User: The target is a nucleotidyltransferase substrate binding protein from Gammaproteobacteria.

Target sequence: MSVDLNLELLGNALARLQESLDFPASQPLVVDASIQRFEFCIELTWKTLKKALAMEGIAANTPRECLQQAYAAHWLQNETEWLSMLKDRNLTSHTYKEEVALDIYQRLPAHLSAMQALHQLLGQRFDA

Starting minibinder: MTEKEENELAVETLRRMIKEGEENPPTPEELREIAAAADLVIQTNPPEIAKELMPAAIDLVFQ

Backbone model:
């Protein structure tokens, strides 16, 4: 898959996550849908990042390696936020209680903002 | 068509797209359709159902 297609699909997923976060958390299914859209976004983000790094001649085989290389390349600002995203992604891989879901949900706006910034930077750098 | 039938159709549509994509590499347009169908399942179905299908959908879209 080309990086241009990766960026397109990631951009669409980020827009969907943004839309769900514009609704109140009290609305049915909003918390669950937002978390599932986040799962889709973060998986797309690390795969897009892996492809972008490969185009720069940088091999990275794990999400953590991708983040380390992207940080060294100055594509990421807040490494702690990105590690928080990976921690939340791991939490969503398991059954979680409502308390955990609400905690993750409250962090999603920051996660979305960080992924949107990366998406914009990669779009400019690898302009399709 | 009832809401229940529409929700079930969304799931069946995504399952078919996943099966077809595993048998033959999806085109770029088919990848867009798979991503949209996955999101429709997220919007319309309980999280247990969406979580069942998401790993396969993600794997097809992002090899």
């Amino acid at each position: 898959m080309s990086v241009d297609l990766n960026l397109e699909l990631l951009g669409n997923a980020l827009a969907r996550l943004q839309e769900s976060l514009d609704f109140p958390a009290s609305q049915p299914l909003v918390v669950d849908a937002s978390i599932q859209r986040f799962e889709f976004c973060i998986e797309l983000t690390w795969k897009t990042l892996k492809k972008a790094l490969a185009m720069e001649g940088i091999a990275a085989n794990t999400p953590r390696e991708c983040l380390q290389q992207a940080y060294a390349a100055h594509w990421l600002q807040n490494e702690t936020e990105w590690l928080s995203m990976l921690k939340d992604r791991n939490l969503t891989s398991h059954t979680y209680k409502e308390e955990v879901a609400l905690d993750i949900y409250q962090r999603l706006p920051a996660h979305l903002s960080a992924m949107q910034a990366l998406h914009q930077l990669l779009g400019q750098r690898f302009d399709a | 068509m009832t809401e229940k039938e529409e929700n079930e159709l969304a799931v069946e549509t995504l399952r078919r797209m996943i099966k077809e994509g595993e048998e033959n590499p999806p085109t770029p347009e088919e990848l867009r359709e798979i991503a949209a169908a996955a999101d429709l399942v997220i919007q319309t179905n309980p999280p247990e159902i969406a979580k069942e299908l998401m790993p396969a959908a993600i794997d097809l879209v992002f090899q």

All structures and effects on binding discussed here are computed, not measured.

The first variant makes K51L and I58F in the binder's helix 3. K51 forms a salt bridge with target E39 and a hydrogen bond to the backbone of target T92, while I58 rests against target F40 and E43. Would this be expected to raise or lower binding relative to the start?

Reply: Lower it, most likely, so the start remains the working design. The variant cannot be placed reliably on the target. Leucine cannot make lysine's polar bonds, and phenylalanine may be too bulky, but either substitution could be responsible.

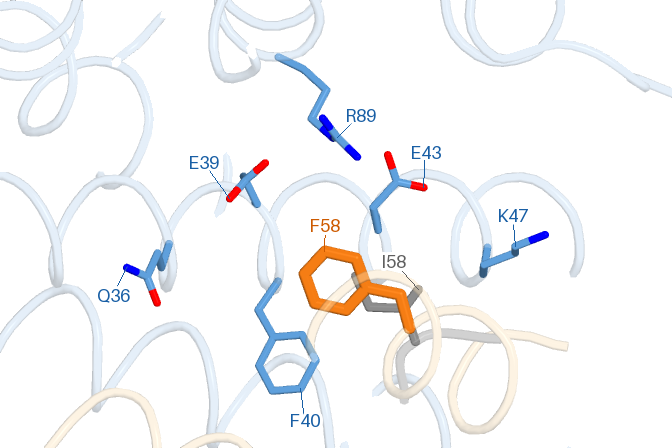
I58F near target F40, E43 and K47, with the old side chain gray, the new one orange and target residues blue. These views use one predicted model apiece and draw its polar contacts as dashes; the description keeps to bonds found in a majority of the models.

User: In helix 2, P28 lies against target L5, and L31 grazes target M1, L5 and L9. Would the binder bind better or worse after P28A and L31K?

Reply: Far worse, by prediction, and no dependable binding mode emerges. Lysine may bring an unwelcome charge to this nonpolar patch, while losing proline could alter the start of the helix.

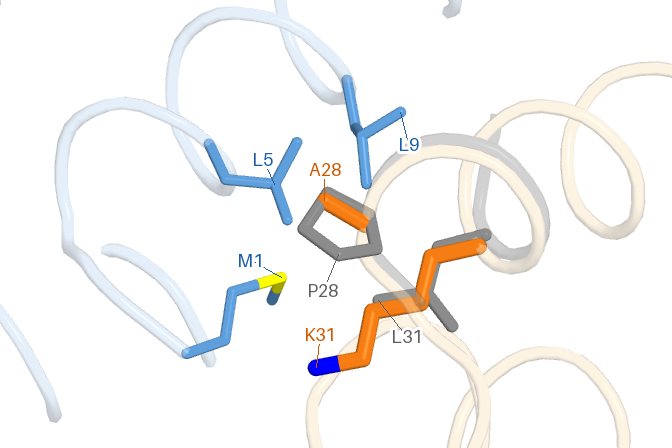
P28A and L31K beside target M1, L5 and L9.

User: How is the thermodynamic favourability of binding affected by I58V alone, at the contact with target F40 and E43?

Reply: It is predicted to drop sharply, leaving the complex uncertain. Valine is only one carbon smaller, which suggests that the starting interface has little packing to spare here.

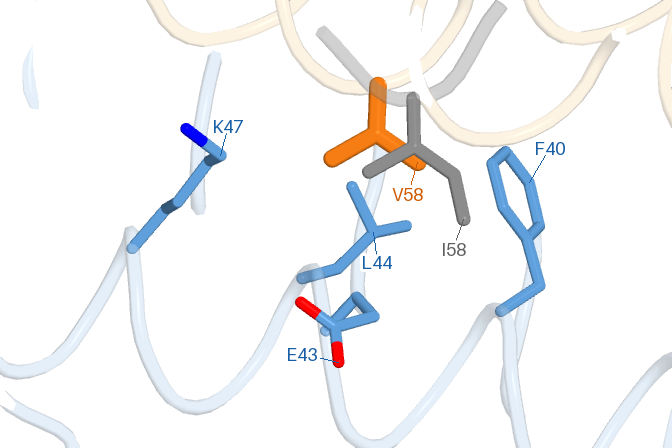
I58V among target F40, E43, L44 and K47.

User: Q43 in helix 2 brushes target R37, and binder K51 bonds to target E39 and T92. Would Q43W with K51T raise or lower binding?

Reply: Lower it greatly, the predictions say. There is no trustworthy structure to inspect, but threonine presumably forfeits the salt bridge, and tryptophan may be hard to accommodate.

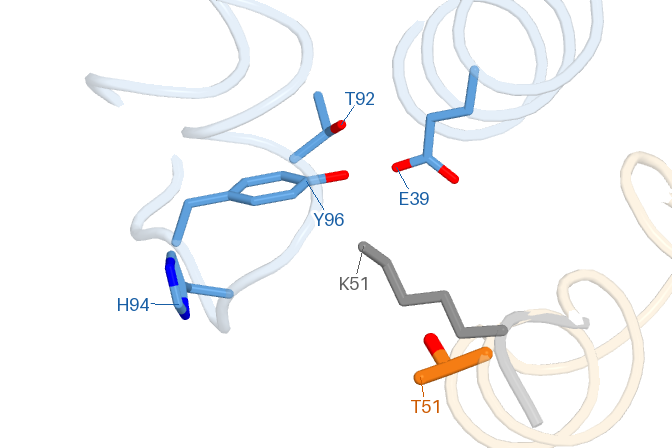
K51T near target E39 and T92, with the variant laid onto the earlier design's pose.

User: I42 in helix 2 nestles against target A33, Q36 and R37, while V61 in helix 3 lightly meets target M1, L9 and L44. Is binding better or worse after I42Q and V61I?

Reply: Worse, as modelled, with no settled placement. Polar glutamine may be a poor match for the alanine and side-chain carbons that I42 covers, though V61I could also contribute.

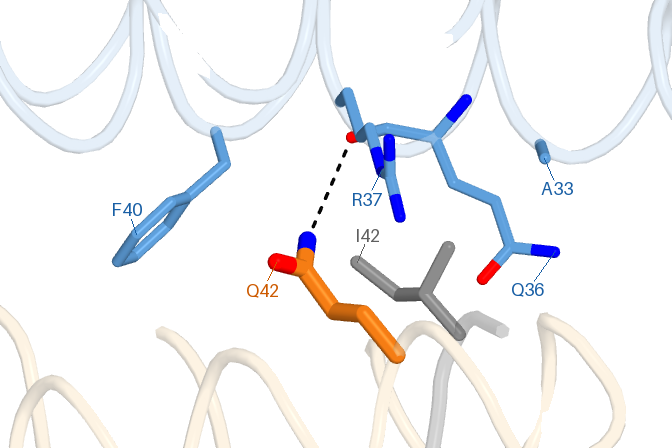
I42Q beside target A33, Q36 and R37.

User: A35 in helix 2 touches target F40, and I58 touches target F40 and E43. What do A35V and I58V do to the favourability of binding?

Reply: It goes down in the predictions, and the contacts are unresolved. The loss is smaller than with I58V alone, hinting that extra nonpolar bulk at position 35 partly compensates.

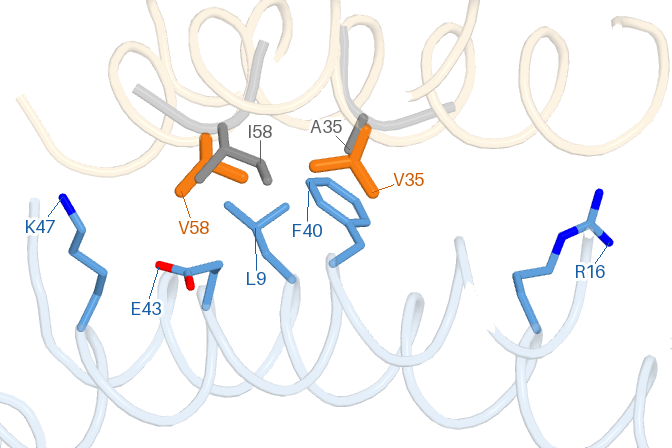
A35V and I58V near target L9, F40 and E43.

User: D39 in helix 2 forms salt bridges with target R16 and R37, and A50 in helix 3 just reaches target Q36. Should D39V with A50T raise or lower binding?

Reply: It is expected to lower it substantially. No clear bound arrangement appears, but removing a negative charge from between two arginines is a plausible cause. The effect of A50T cannot be separated.

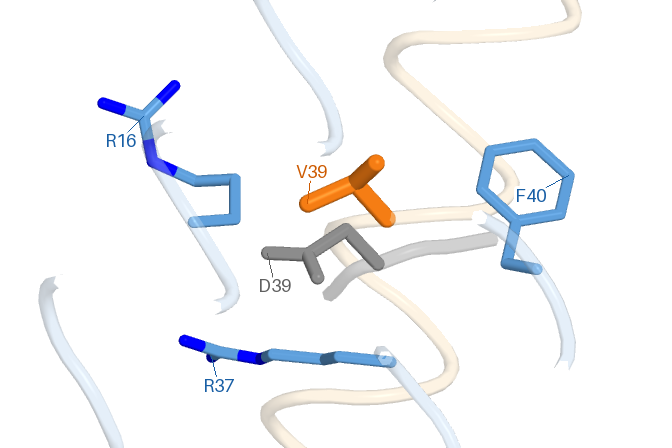
D39V near target R16, R37 and F40.

User: Would binding be better or worse after V61A, where valine skims target M1, L9 and L44?

Reply: Worse, by prediction, so the start is still the working design. Although the variant's placement is uncertain, the result suggests that even light nonpolar contact here is useful.

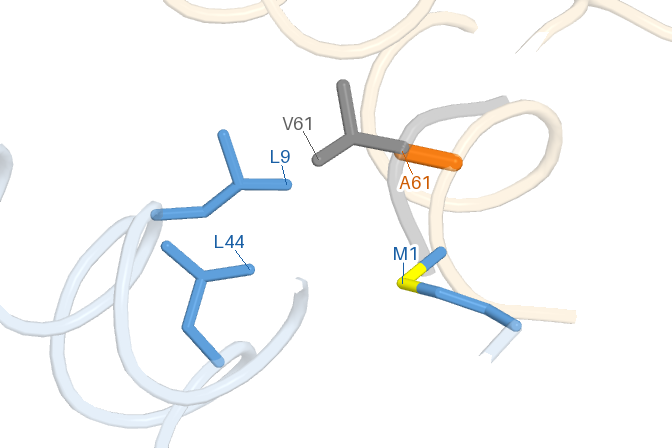
V61A beside target M1, L9 and L44.

User: A35 touches target F40, while A38, a turn along helix 2, has no steady contact. How do A35V and A38H affect the favourability of binding?

Reply: It is predicted to rise greatly, and both substitutions enter the working design. V35 reaches target L9 as well as F40, H38 lies against that same phenylalanine, and binder M54 gains contact with target E39. The larger side chains probably fill space around the aromatic ring and shield it from water, though their separate shares are unknown.

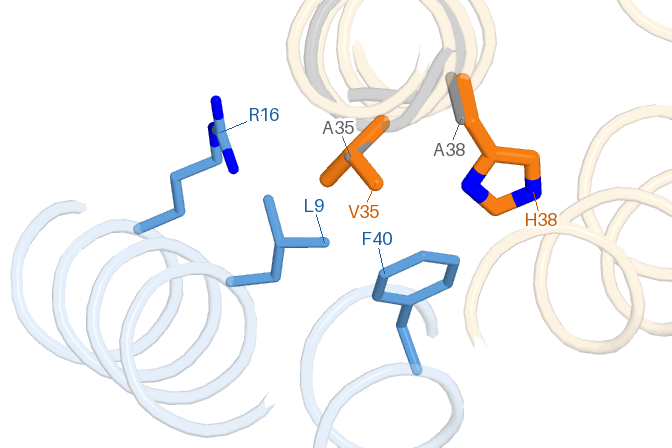
A35V and A38H near target L9, R16 and F40.

User: P28 contacts target L5, and D59 in helix 3 forms a salt bridge with target K47. Relative to the new working design, would P28Y and D59Q raise or lower binding?

Reply: Lower it markedly, as computed, with no reliable complex. Glutamine gives up the charge pairing, and tyrosine may not fit where the compact proline sits.

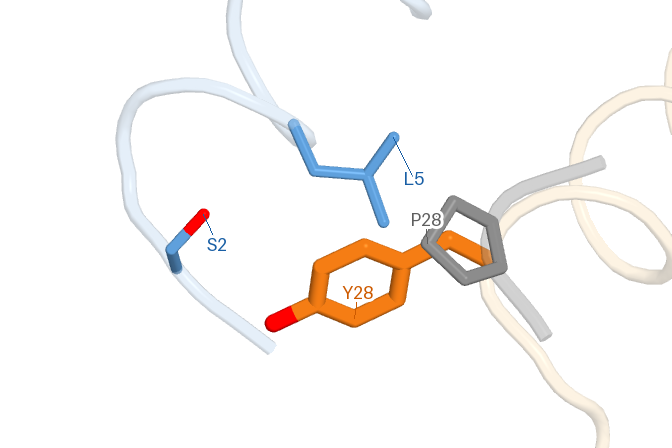
P28Y beside target S2 and L5.

User: D39 pairs with target R16 and R37, while binder K51 touches target Q36 and bonds to target E39 and T92. Is binding better or worse after D39Y and K51N?

Reply: Much worse, according to the predictions. The new contacts cannot be read with confidence, but both substitutions remove a charge that complements the target, a likely source of the loss.

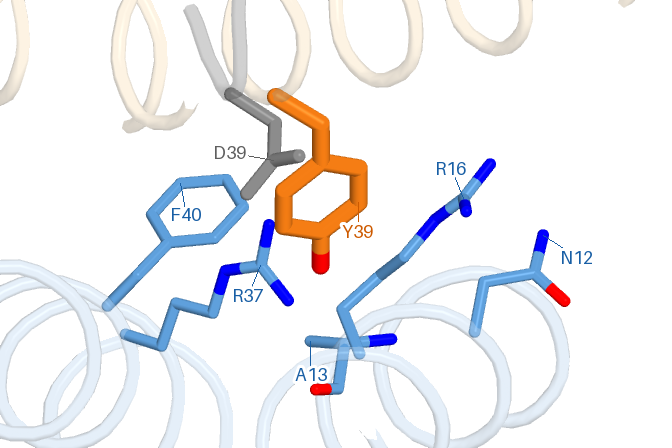
D39Y near target R16, R37 and F40.

User: In helix 3, M54 lies against target E39, F40 and E43, and I58 against target F40, E43, L44 and K47. How do M54R and I58V affect thermodynamic favourability?

Reply: It is computed to go up, and the working design takes both. R54 keeps contact with target E39 and F40 and adds a salt bridge to that glutamate, while V58 retains isoleucine's partners. Binder V61 gains a backbone hydrogen bond to target N6, and binder K51 loses its bond to target T92. The new charge pair may help. Given how I58V fares alone, valine seems to be tolerated once its surroundings offer more support.

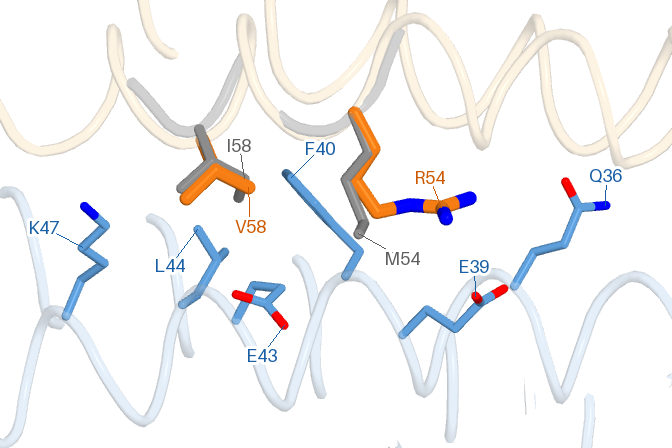
M54R and I58V among target E39, F40, E43 and K47.

User: R54 now pairs with target E39 and touches F40, and V58 meets target F40, E43, L44 and K47. Would R54Q and V58M raise or lower binding?

Reply: Lower it a great deal, by prediction. Q54 keeps only target F40, while M58 has the same partners as valine. Binder D59 loses its salt bridge to target K47, and V61 trades target N6 and L9 for M1, although binder R32 and K51 gain contacts with target E8 and T92, respectively. The longer methionine may shift helix 3, perhaps compounding the loss of charge at position 54.

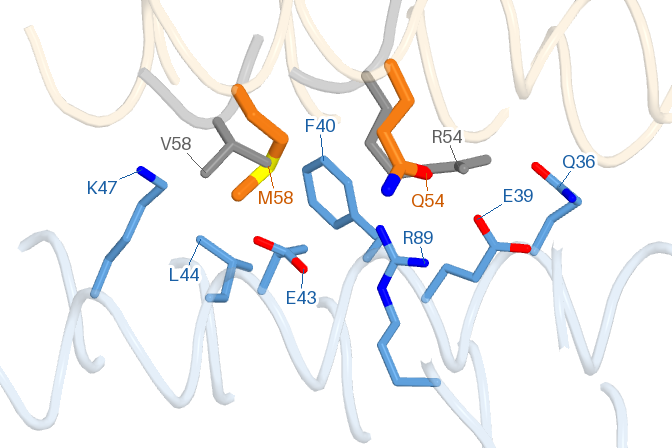
R54Q and V58M among target E39, F40, E43 and K47.

User: A57 in helix 3 makes no consistent contact with the target. Would the binder bind better or worse after A57V?

Reply: Better, as modelled, and A57V joins the working design. V57 reaches target F40, although V58 loses contact with target L44. This lone substitution supports the idea that more nonpolar cover on that ring is favourable.

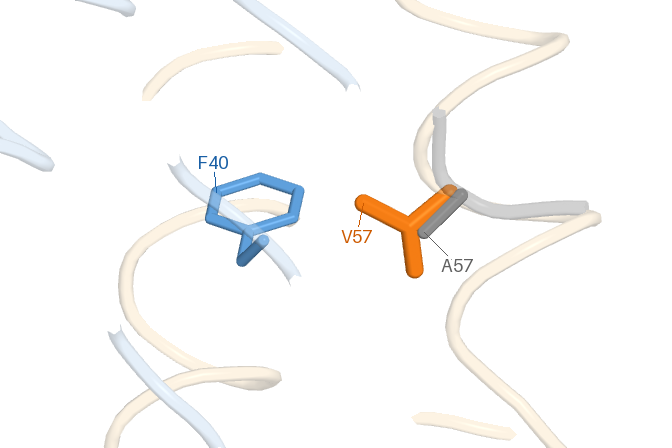
A57V beside target F40.

User: H38 and R54 both touch target F40, and R54 also pairs with target E39. How is the favourability of binding affected by H38F and R54G?

Reply: It is predicted to be essentially unaffected, so the working design stays. F38 still meets target F40, G54 has no steady contact, and binder A50 and K51 pick up contacts with target Q36, including a hydrogen bond from the lysine. These gains or the new ring may offset the missing arginine, whose salt bridge appears dispensable in this setting.

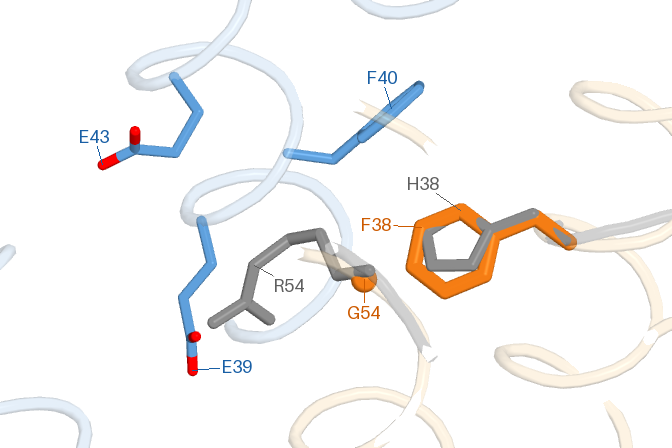
H38F and R54G near target E39, F40 and E43.

User: With H38 against target F40, and V58 against target F40 and K47, would H38Y and V58I raise or lower binding?

Reply: Neither; predicted binding is about the same, and the pair is not kept. Y38 preserves the ring contact and I58 adds target E43 and L44, but binder R54 comes close to target R89. Repulsion between those positive charges might cancel any packing gain.

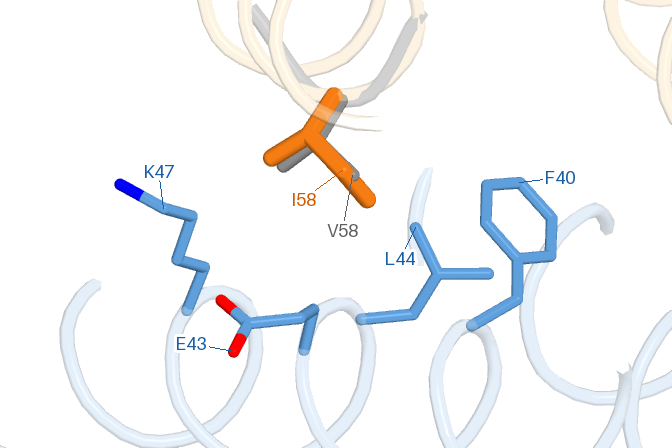
V58I among target F40, E43, L44 and K47.

User: V61 touches target L9 and makes a backbone hydrogen bond to target N6, while V58 sits on target F40 and K47. Is binding better or worse after V58I and V61A?

Reply: Worse, the predictions suggest. I58 adds target E43 and R54 hydrogen-bonds to target Q36, but A61 only grazes target M1, N6 and L9, and V35 loses that leucine. Since V61A is also unfavourable alone in the starting design, it is the likelier cause.

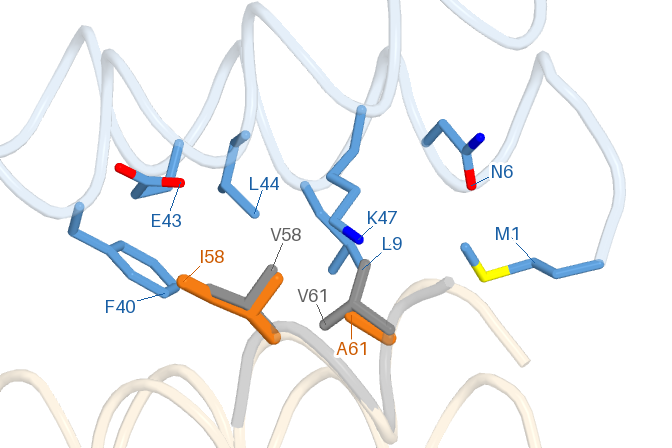
V58I and V61A near target N6, L9, F40 and K47.

User: A50 makes only glancing contact with target Q36. What does A50V do to the favourability of binding?

Reply: It is expected to stay roughly level, and the working design keeps alanine. V50 does settle against target Q36, but covering this polar side chain probably offers little reward.

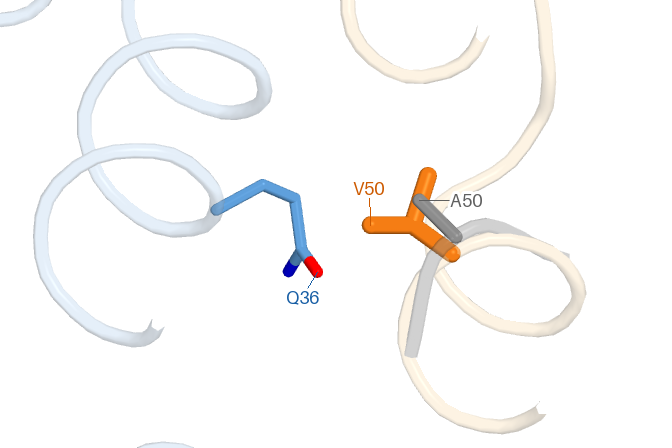
A50V beside target Q36.

User: At opposite ends of helix 3, P47 touches target D32 and Q36, and F62 touches target N6, L44, K47 and T48. Would P47K and F62W raise or lower binding?

Reply: Lower it sharply, by prediction. The new lysine forms a salt bridge with target D32, but W62 exchanges target L44 for target K51. Binder V61 gains target L44 yet loses its hydrogen bond to target N6, and R54 approaches the like-charged target R89. Tryptophan may be too large for this site, though losing proline could matter too.

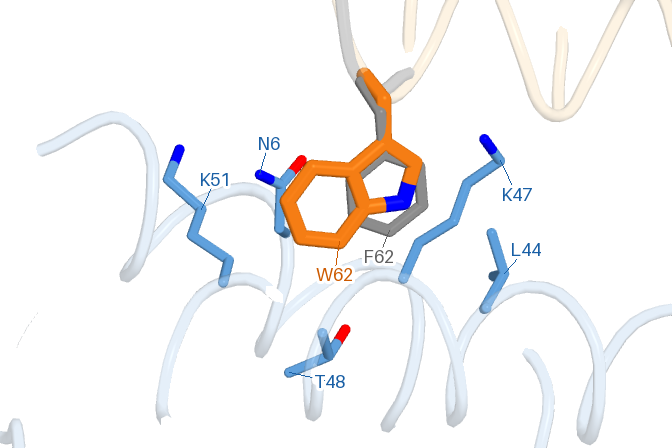
F62W among target N6, L44, K47, T48 and K51.

User: Which design is best overall, and what does this target want from a binder?

Reply: The best carries A35V, A38H, M54R, A57V and I58V, and is predicted to bind far better than the start, in a confidently modelled complex.

Final sequence: MTEKEENELAVETLRRMIKEGEENPPTPEELREIVAAHDLVIQTNPPEIAKELRPAVVDLVFQ

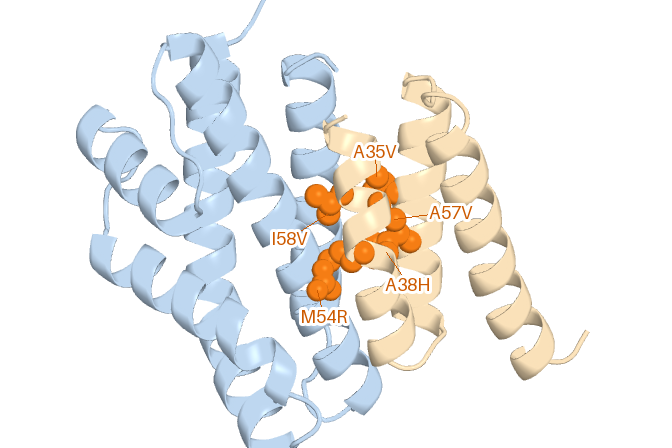
The whole final complex, with the target pale blue, the binder pale orange and side chains that differ from the start as orange spheres.

The predictions favour surrounding target F40 from two helices, with valines at binder positions 35 and 57, a ring at 38, and valine or isoleucine at 58. Nonpolar contact extends through binder P28, L31, V61 and F62 to the target's N-terminal stretch and L44, and through binder I42 and P47 to the area around target Q36. Complementary charges complete the interface: binder D39 near target R16 and R37, R32 with target E8, and binder K51 and the more replaceable R54 with target E39.

They disfavour trimming V61 to alanine, or shortening position 58 before its neighbours provide support. On the less certain evidence of paired substitutions, they also discourage removing the charges at binder 39, 51 and 59, replacing the prolines at 28 and 47, putting polar residues at 31 or 42, and using phenylalanine or methionine at 58 or tryptophan at 62.